Designing a minibinder for an alpha/beta fold hydrolase

The target is an alpha/beta fold hydrolase from Actinomycetes.

Target sequence: MSQRWVTASDGVRLAVYEHGEPAAPTVVCVHGFPDDHGVWDGVVRRLADRFHVVTYDVRGSGASGVPRRNQDYRLPQLAADLTAVADAVSPDAPVHVLAHDWGSVQSWHTVTVPATAHRFASLTSISGPDLDHTGRWFRAQLRPSPRKLRHFTRQSLASGYVGFFHLPGIAELACRAGLLDAVTKAAQRLETGEPPAGYGPGLAARNRAGLKLYRANVLPRTLRPRTRHAALPAQVLAPRRDMFVLVPWQTEITDWAPDTEIHIVDGGHWLPAFRPDLVAEFTARLIDRIDRTPGVTTPERTAARTTAARKAGQE

Starting binder sequence: PDEIIKEMGLDPSKVKVSEKDGYIYITVEKDDFPPDYSNVSPDSVKEITISYNPETKEYTIKYKPKQ

Predicted complex (target, then binder):
Amino acid sequence: MSQRWVTASDGVRLAVYEHGEPAAPTVVCVHGFPDDHGVWDGVVRRLADRFHVVTYDVRGSGASGVPRRNQDYRLPQLAADLTAVADAVSPDAPVHVLAHDWGSVQSWHTVTVPATAHRFASLTSISGPDLDHTGRWFRAQLRPSPRKLRHFTRQSLASGYVGFFHLPGIAELACRAGLLDAVTKAAQRLETGEPPAGYGPGLAARNRAGLKLYRANVLPRTLRPRTRHAALPAQVLAPRRDMFVLVPWQTEITDWAPDTEIHIVDGGHWLPAFRPDLVAEFTARLIDRIDRTPGVTTPERTAARTTAARKAGQE
Amino acid sequence: PDEIIKEMGLDPSKVKVSEKDGYIYITVEKDDFPPDYSNVSPDSVKEITISYNPETKEYTIKYKPKQ
Repeated sequence: MSQRWVTASDGVRLAVYEHGEPAAPTVVCVHGFPDDHGVWDGVVRRLADRFHVVTYDVRGSGASGVPRRNQDYRLPQLAADLTAVADAVSPDAPVHVLAHDWGSVQSWHTVTVPATAHRFASLTSISGPDLDHTGRWFRAQLRPSPRKLRHFTRQSLASGYVGFFHLPGIAELACRAGLLDAVTKAAQRLETGEPPAGYGPGLAARNRAGLKLYRANVLPRTLRPRTRHAALPAQVLAPRRDMFVLVPWQTEITDWAPDTEIHIVDGGHWLPAFRPDLVAEFTARLIDRIDRTPGVTTPERTAARTTAARKAGQE
Repeated sequence: PDEIIKEMGLDPSKVKVSEKDGYIYITVEKDDFPPDYSNVSPDSVKEITISYNPETKEYTIKYKPKQ
């Protein structure tokens, strides 16, 4: 394991951690809220013998810089950060992205930026939908259908905490008082029946600016979404017992991400921590499928159609 | 498999069902997707894989029945 610094486009320093052989295919792991790179430790141990596995602390978390303003956490800047990490650790080849929670949110945004989309070979997304399509998803559930209305109601209730996170001062005070740590531990136990996963020092210290992710992005993206299209090979690992990002929201994406295979798996929101073997297995299978589908062009042309037909190697 | 298909909120007469290597494959047209996975017991189905073929406009739902 080696650690380096990557300077983002706005001067923020990102703590980057590299494992395995640099010449192997690169997997960049992107954590979410309220985690840091440590959420990937179990997955890294399982992938580093075959892959160049890279983790980093997203701005405002872990050892990375903590810019002060909400606008410093907007999705275009987070996408530039991921692209800068990819360029630093894999200058000559595109990277595979493995992402969780807000890491998935920003990674869907990143791989849909046309100017830099070529830097990314695949995306494995866990528990994190694209925000530009979220408003459309919620409206699509408002139909005279008990199933659709149930999906709308359940996700609306599960997302209620987002409103609380917009309350300035109050949300920060609650997090400093330990609410974030307590809620995270309770949710993990309820979802898995197992003791909470610990990644290191307290969550409040690791997430000094994490509330800014919600404040900078949720309303602008859901109220004024931009049309986005993800052409790359992708997969979603949707944990059945996720209390925050329910299965329908993160999986109903074919209109804008047509080359995506969806896996509904047994587990909770923190799948990387509780099921690192499953996460590593699905990640490796997607990468192996892409590397074995030869072409002088991007994988989304031939490999995308072949990937769908091969059913992600489940056979 | 008709029981699982009904639990998903799908009409068994409107889907194609096949079996290969211990897996069940259910093919459903886009207009009948998505199923409702909240009613499917984890004890009866461990893992569900969904893929979409844009040329046929069909989803394929692959799962392994409880052993």

All structures and effects on binding described here are computed, and none has been measured.

1. Glu47→Trp/Ile50→Trp is predicted to be tolerated, with no clear gain over the starting design. Binder Glu47 rests against target Phe282, and the larger tryptophan also reaches Val265 and Leu278. In the binder's third strand, Trp50 keeps the backbone hydrogen bond and packing with target Ile262 and adds Thr251. Binder Ser38, meanwhile, loses its hydrogen bond to target Arg154. The extra packing brings no net benefit, so the starting design remains the template, the design on which the next variant is built.

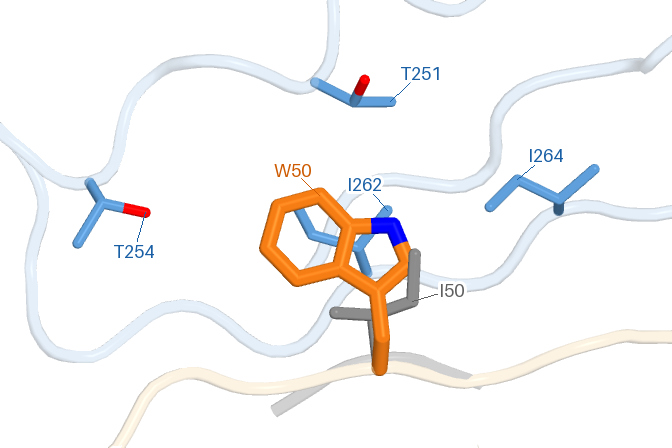
Ile50→Trp near target Thr251, Thr254, Ile262 and Ile264, with the old side chain gray, the new one orange and target residues blue. Throughout, dashed lines are the polar contacts of just the one model drawn; the text follows the consensus of the predictions, so the two can differ.

2. With Asp36→Ile/Ser38→Trp, predicted affinity falls. In the template, loop residue Asp36 lies against target Arg147 and forms a salt bridge with Arg150, while binder Ser38 hydrogen-bonds to target Arg154. Ile36 only grazes target Thr251 and Glu252, and Trp38 finds no lasting partner. The binder shifts, losing backbone hydrogen bonds to target Arg147 and Arg240. Hydrophobic side chains probably suit this arginine-rich patch poorly, and the template is kept.

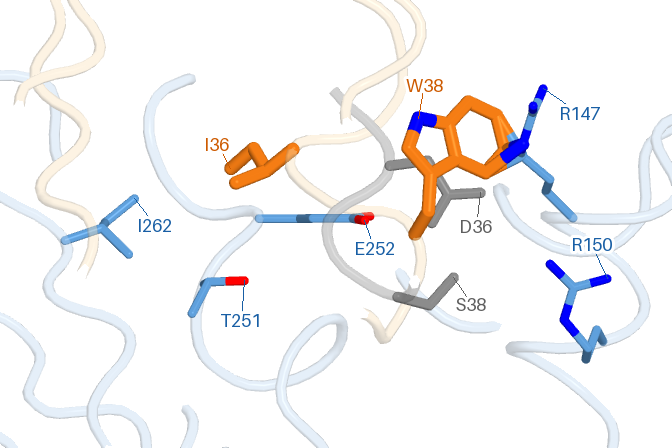
Asp36→Ile/Ser38→Trp, with the old binder laid onto the new pose, near target Arg147, Arg150, Thr251 and Glu252.

3. Lys30→Arg/Glu47→Gln is predicted to boost binding and becomes the template. Arg30 makes the same salt bridge to target Asp255 as the lysine, and Gln47 lies against target Phe282 as the glutamate does. A neutral amide may be easier to accommodate beside an aromatic ring, but the unchanged contacts do not explain the gain.

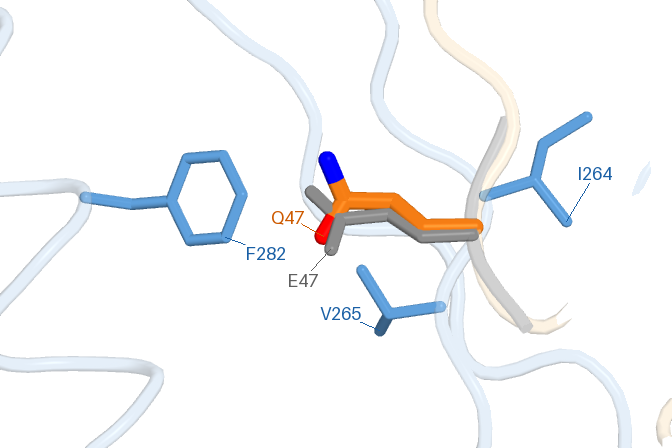
Glu47→Gln beside target Ile264, Val265 and Phe282.

4. Asp36→Arg/Ile48→Ala/Thr49→Asn is strongly disfavored by the calculation, which cannot place the binder reliably. The template suggests possible reasons. Arginine puts a positive charge where Asp36 pairs with target Arg150, alanine removes most of the side chain that meets target Ile264, and asparagine replaces a threonine that touches target Glu261 and hydrogen-bonds to His263. Their effects cannot be separated, and none is retained.

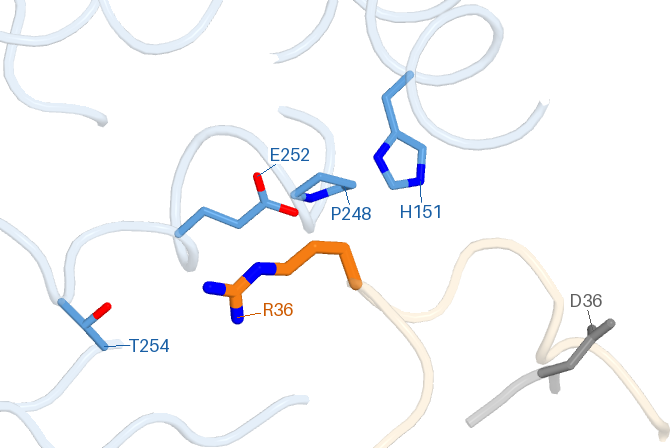
Asp36→Arg, with the old binder laid onto the new pose, near target His151, Pro248, Glu252 and Thr254.

5. With Ile48→Met alone, predicted affinity rises, making this variant the template. Like isoleucine, methionine packs against target Ile264 and shares a backbone hydrogen bond with it. The differences lie elsewhere: binder Phe33 now meets target Lys148, and binder Asp36 gains a salt bridge to target Arg147. Binder Arg30 leaves target Asp255 and approaches the like-charged Arg147, and contacts with target Arg154 and Phe282 disappear. The flexible, unbranched side chain may let the binder settle more favorably overall.

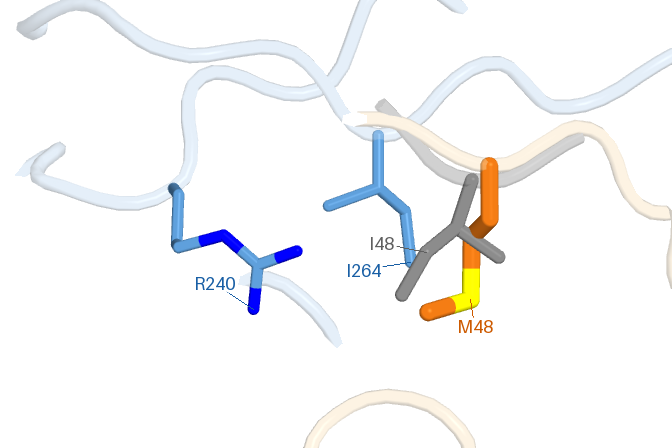
Ile48→Met beside target Arg240 and Ile264.

6. Gly9→Glu is predicted to be harmless but no improvement, leaving the template unchanged. The binder's loop glycine has no stable contact, and glutamate only brushes target Arg150, with no salt bridge despite their opposite charges. Binder Asp36 also gives up its salt bridge to target Arg147.

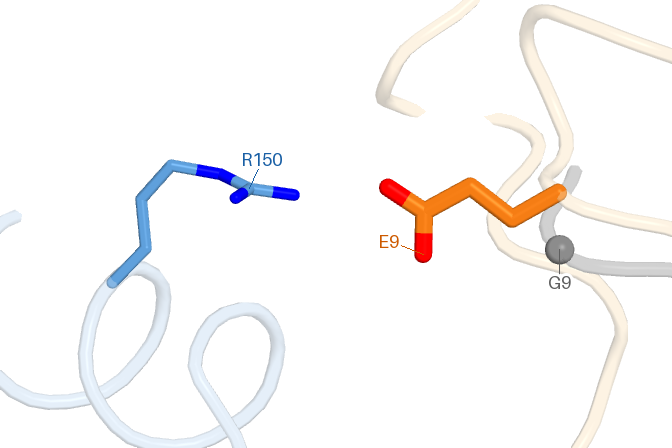
Gly9→Glu near target Arg150.

7. Gly9→Glu/Ser38→Ala/Ser51→Lys is predicted to be advantageous, and all three substitutions enter the template. Where Ser51 has no lasting contact, Lys51 lies along target Glu261 and forms a salt bridge with it, although it also nears the positive Arg289 and binder Thr49 loses touch with Glu261. Ala38 keeps the serine's packing against target Val247 and Pro248, a nonpolar surface suited to a methyl group. Glu9 merely skims target Arg147 and Arg150. Since Glu9 alone makes little difference, Lys51 or Ala38 is the likelier source of the gain, but neither is tested separately.

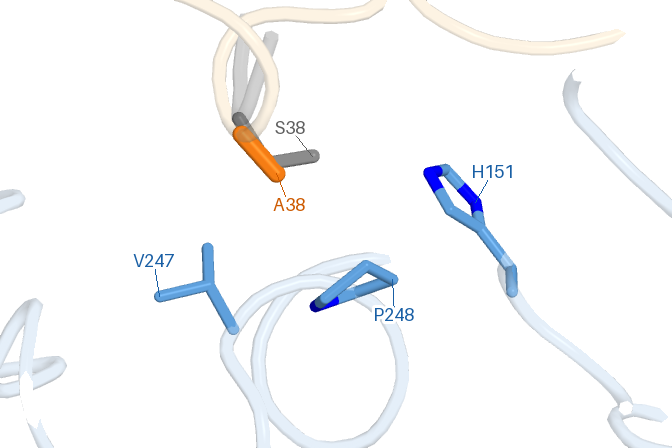
Ser38→Ala beside target His151, Val247 and Pro248.

8. Asp36→Phe/Ile50→Arg is predicted to be very damaging and is discarded. Binder Asp36 engages target Arg147, Arg150 and His151, whereas phenylalanine only grazes Glu252. Arg50 preserves the backbone pairing with target Ile262 and hydrogen-bonds to the backbone of Thr251, but loses the isoleucine's packing against Ile264. The binder shifts, and its Phe33 and Pro34 lose their contacts, suggesting that the aspartate helps hold this loop in place.

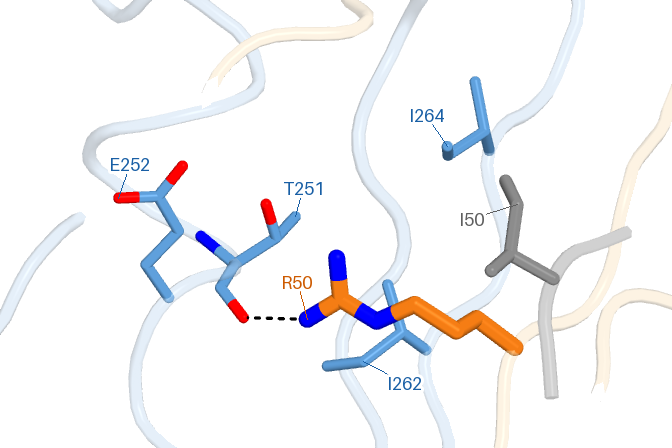
Ile50→Arg among target Thr251, Glu252, Ile262 and Ile264.

9. For Gln47→Ile/Ile50→Leu, predicted affinity falls sharply, so the template stands. Binder Gln47 normally touches target Val265, and binder Ile50 lies against target Ile262 and Ile264. The variant docks differently, with neither new residue in steady contact. Leucine favors strands less than the beta-branched isoleucine does, which may matter, though the substitution at 47 could also be responsible.

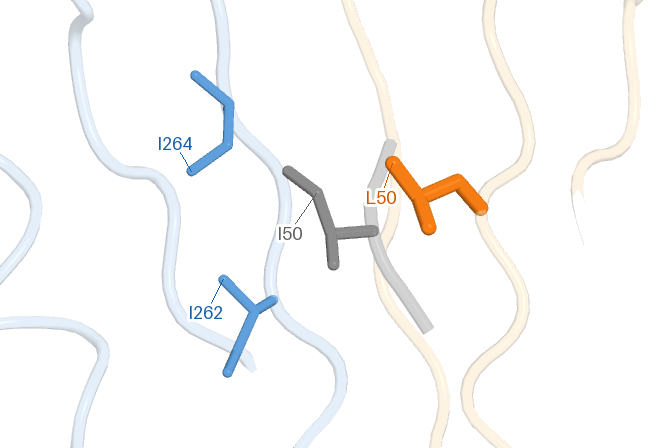
Ile50→Leu with target Ile262 and Ile264.

10. Glu9→Ser/Tyr59→Glu is predicted to diminish binding greatly and is not kept. No dependable bound arrangement emerges. Binder Glu9 is peripheral, but Tyr59, in the fourth strand, both hydrogen-bonds to and packs against target Thr254. Exchanging that ring for a shorter, charged side chain is the more plausible cause.

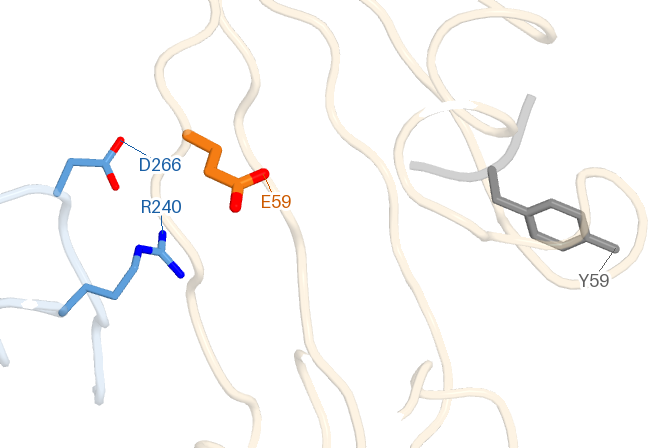
Tyr59→Glu, with the old binder laid onto the new pose, near target Arg240 and Asp266.

11. Asp32→Gln/Lys51→Asp is heavily disfavored by the calculation, and the template is retained. Asp32 scarcely reaches target Arg143, while Gln32 makes a backbone hydrogen bond to target Arg147. New salt bridges form elsewhere too, but binder Phe33, Tyr37 and Ala38 each lose some packing. Asp51 has no steady partner, so the lysine's salt bridge to target Glu261 is gone. Placing an acid near that glutamate probably contributes to the loss.

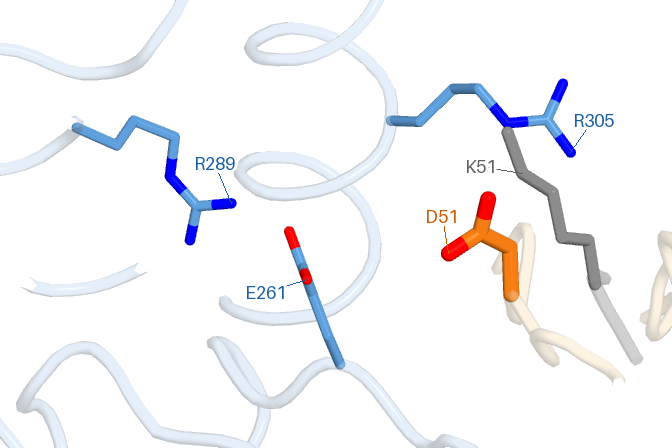
Lys51→Asp with target Glu261, Arg289 and Arg305.

12. Pro35→Gln/Asp36→Tyr/Met48→Ser is predicted to be severely harmful and is dropped. The binder's position is too uncertain to read new contacts. The variant removes a proline that may stiffen the loop near target Arg147, the charge that pairs with target Arg150, and the nonpolar side chain against target Ile264. Any of these could contribute.

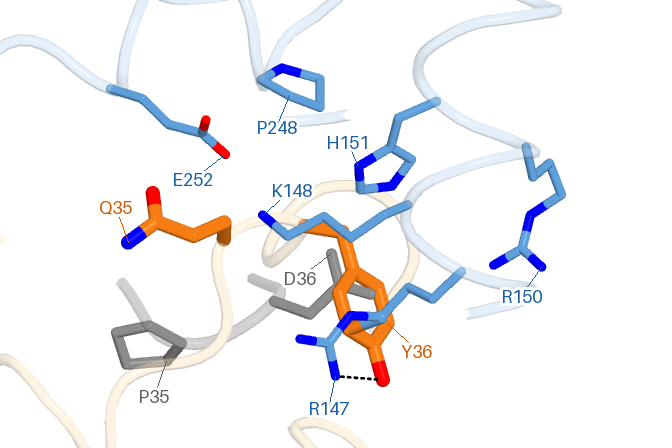
Pro35→Gln/Asp36→Tyr near target Arg147, Lys148, Arg150 and His151.

13. With Pro34→Arg/Pro42→Trp/Met48→Val, predicted affinity falls steeply, and the template stays. Binder Pro34 makes a backbone hydrogen bond to target Arg147 and rests on Glu252, while arginine keeps only a glancing contact with Arg147. Val48 retains the backbone bond to target Ile264 but not the packing. Trp42 touches target Arg240, as the proline does, and also Ile264, yet binder Val40 and Val45 lose their backbone bonds to Arg240. The added bulk apparently cannot make up for these losses.

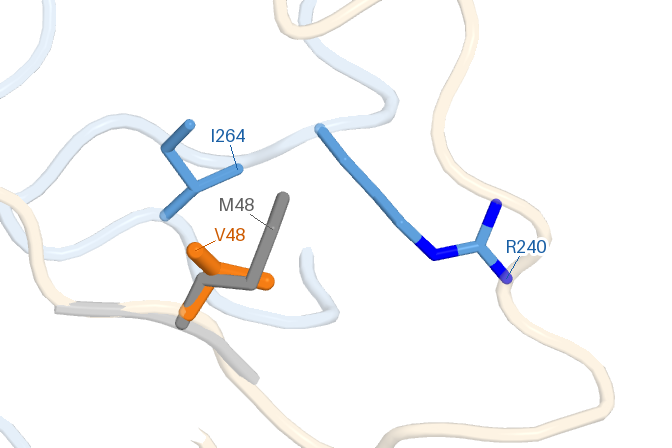
Met48→Val beside target Arg240 and Ile264.

14. Pro34→Phe/Lys46→Leu/Tyr52→Phe is predicted to be highly damaging and is set aside. In the template, Pro34 engages target Arg147 and Glu252, Lys46 makes only faint contacts, and Tyr52 leans on target Thr254. The variant sits differently, with none of the three replacements steadily engaged. Losing the proline's restraint on the loop is one possible explanation.

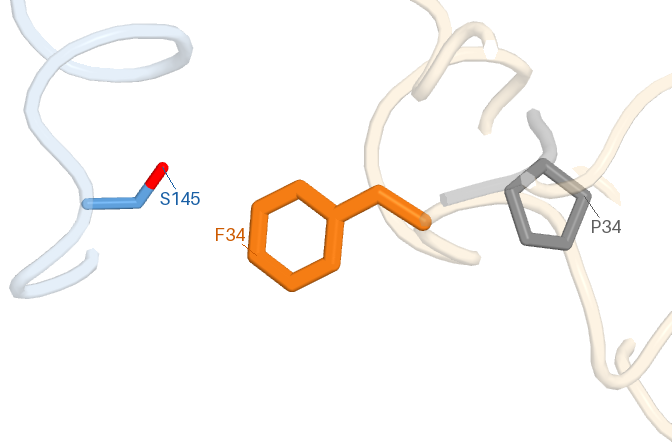
Pro34→Phe, with the old binder laid onto the new pose, near target Ser145.

15. Thr49→Val by itself is predicted to diminish binding drastically and is not adopted. Binder Thr49 packs against and hydrogen-bonds to target His263. With valine, the binder docks another way and this position has no stable contact. Valine has nearly the same shape, with a methyl in place of the hydroxyl, so the hydrogen bond is probably important for positioning the strand.

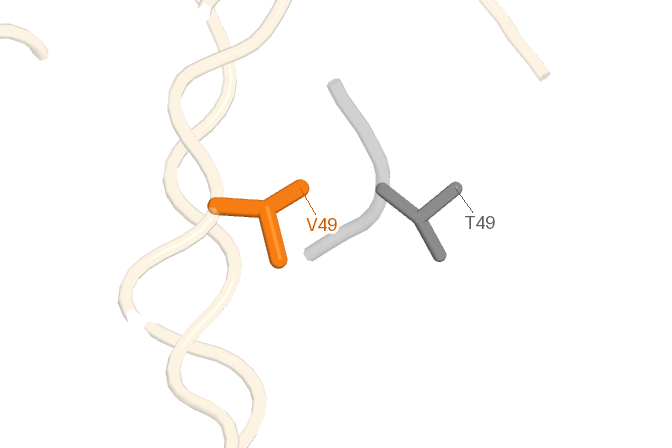
Thr49→Val, with the old binder laid onto the new pose and no target residue close enough to draw.

16. Ala38→Leu is strongly disfavored by the calculation, so alanine stays. Leucine still touches target Val247 but trades Pro248 for Ile264. Binder Phe33 and Pro34 lose their hold on target Lys148, Arg147 and Glu252. A new salt bridge from binder Glu9 to target Arg147 and a backbone bond from binder Lys46 to target Asp266 do not compensate. The larger side chain seems to lever the loop out of position.

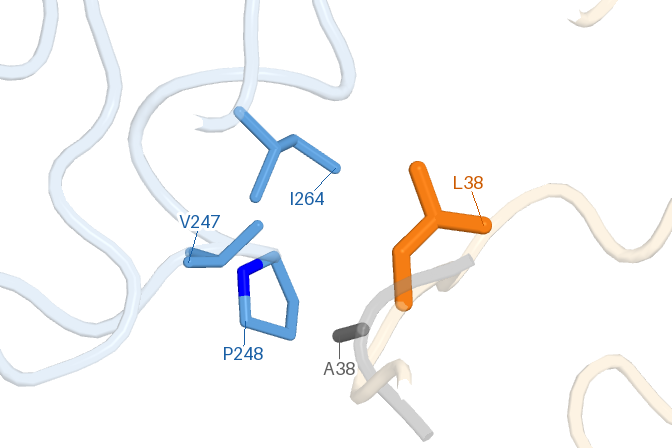
Ala38→Leu beside target Val247, Pro248 and Ile264.

The best design overall is variant 7, which carries Gly9→Glu/Lys30→Arg/Ser38→Ala/Glu47→Gln/Ile48→Met/Ser51→Lys. It is predicted to bind far better than the starting design, and its interface is modelled with confidence.

Final binder sequence: PDEIIKEMELDPSKVKVSEKDGYIYITVERDDFPPDYANVSPDSVKQMTIKYNPETKEYTIKYKPKQ

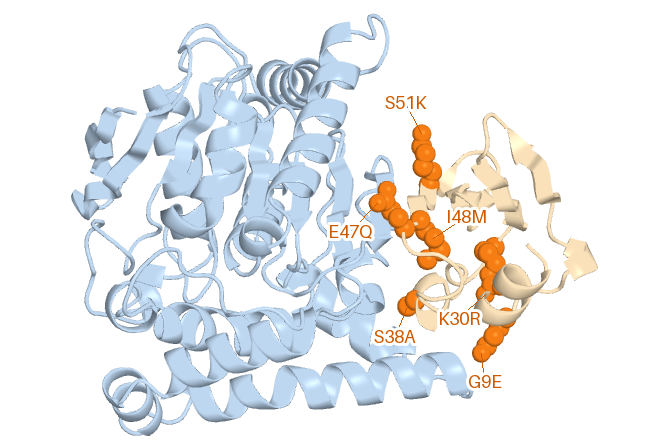
The whole final complex, with the target pale blue, the binder pale orange and side chains that differ from the start as orange spheres.

The predictions favor a binder whose third strand pairs, backbone to backbone, with target Ile262 and Ile264. Along that strand they prefer methionine to isoleucine at 48 and a hydrogen-bonding threonine to valine at 49, each supported by a single substitution. Combined substitutions suggest isoleucine at 50, where tryptophan also appears tolerated, and lysine at 51 opposite target Glu261. Binder tyrosines 52 and 59 complete this side against target Thr254.

In the binder's preceding loop, the favored pattern is proline at 34, an aspartate at 36 facing target Arg147, Arg150 and His151, and a small residue at 38 against target Val247 and Pro248, with the backbone at 40 and 45 bonding to target Arg240. The calculations argue against bulk at binder position 38 and loss of the hydroxyl at 49. Less directly, since these substitutions always come with others, they also argue against replacing Pro34 or Asp36, shortening residue 48, or placing an acid at 51 or 59.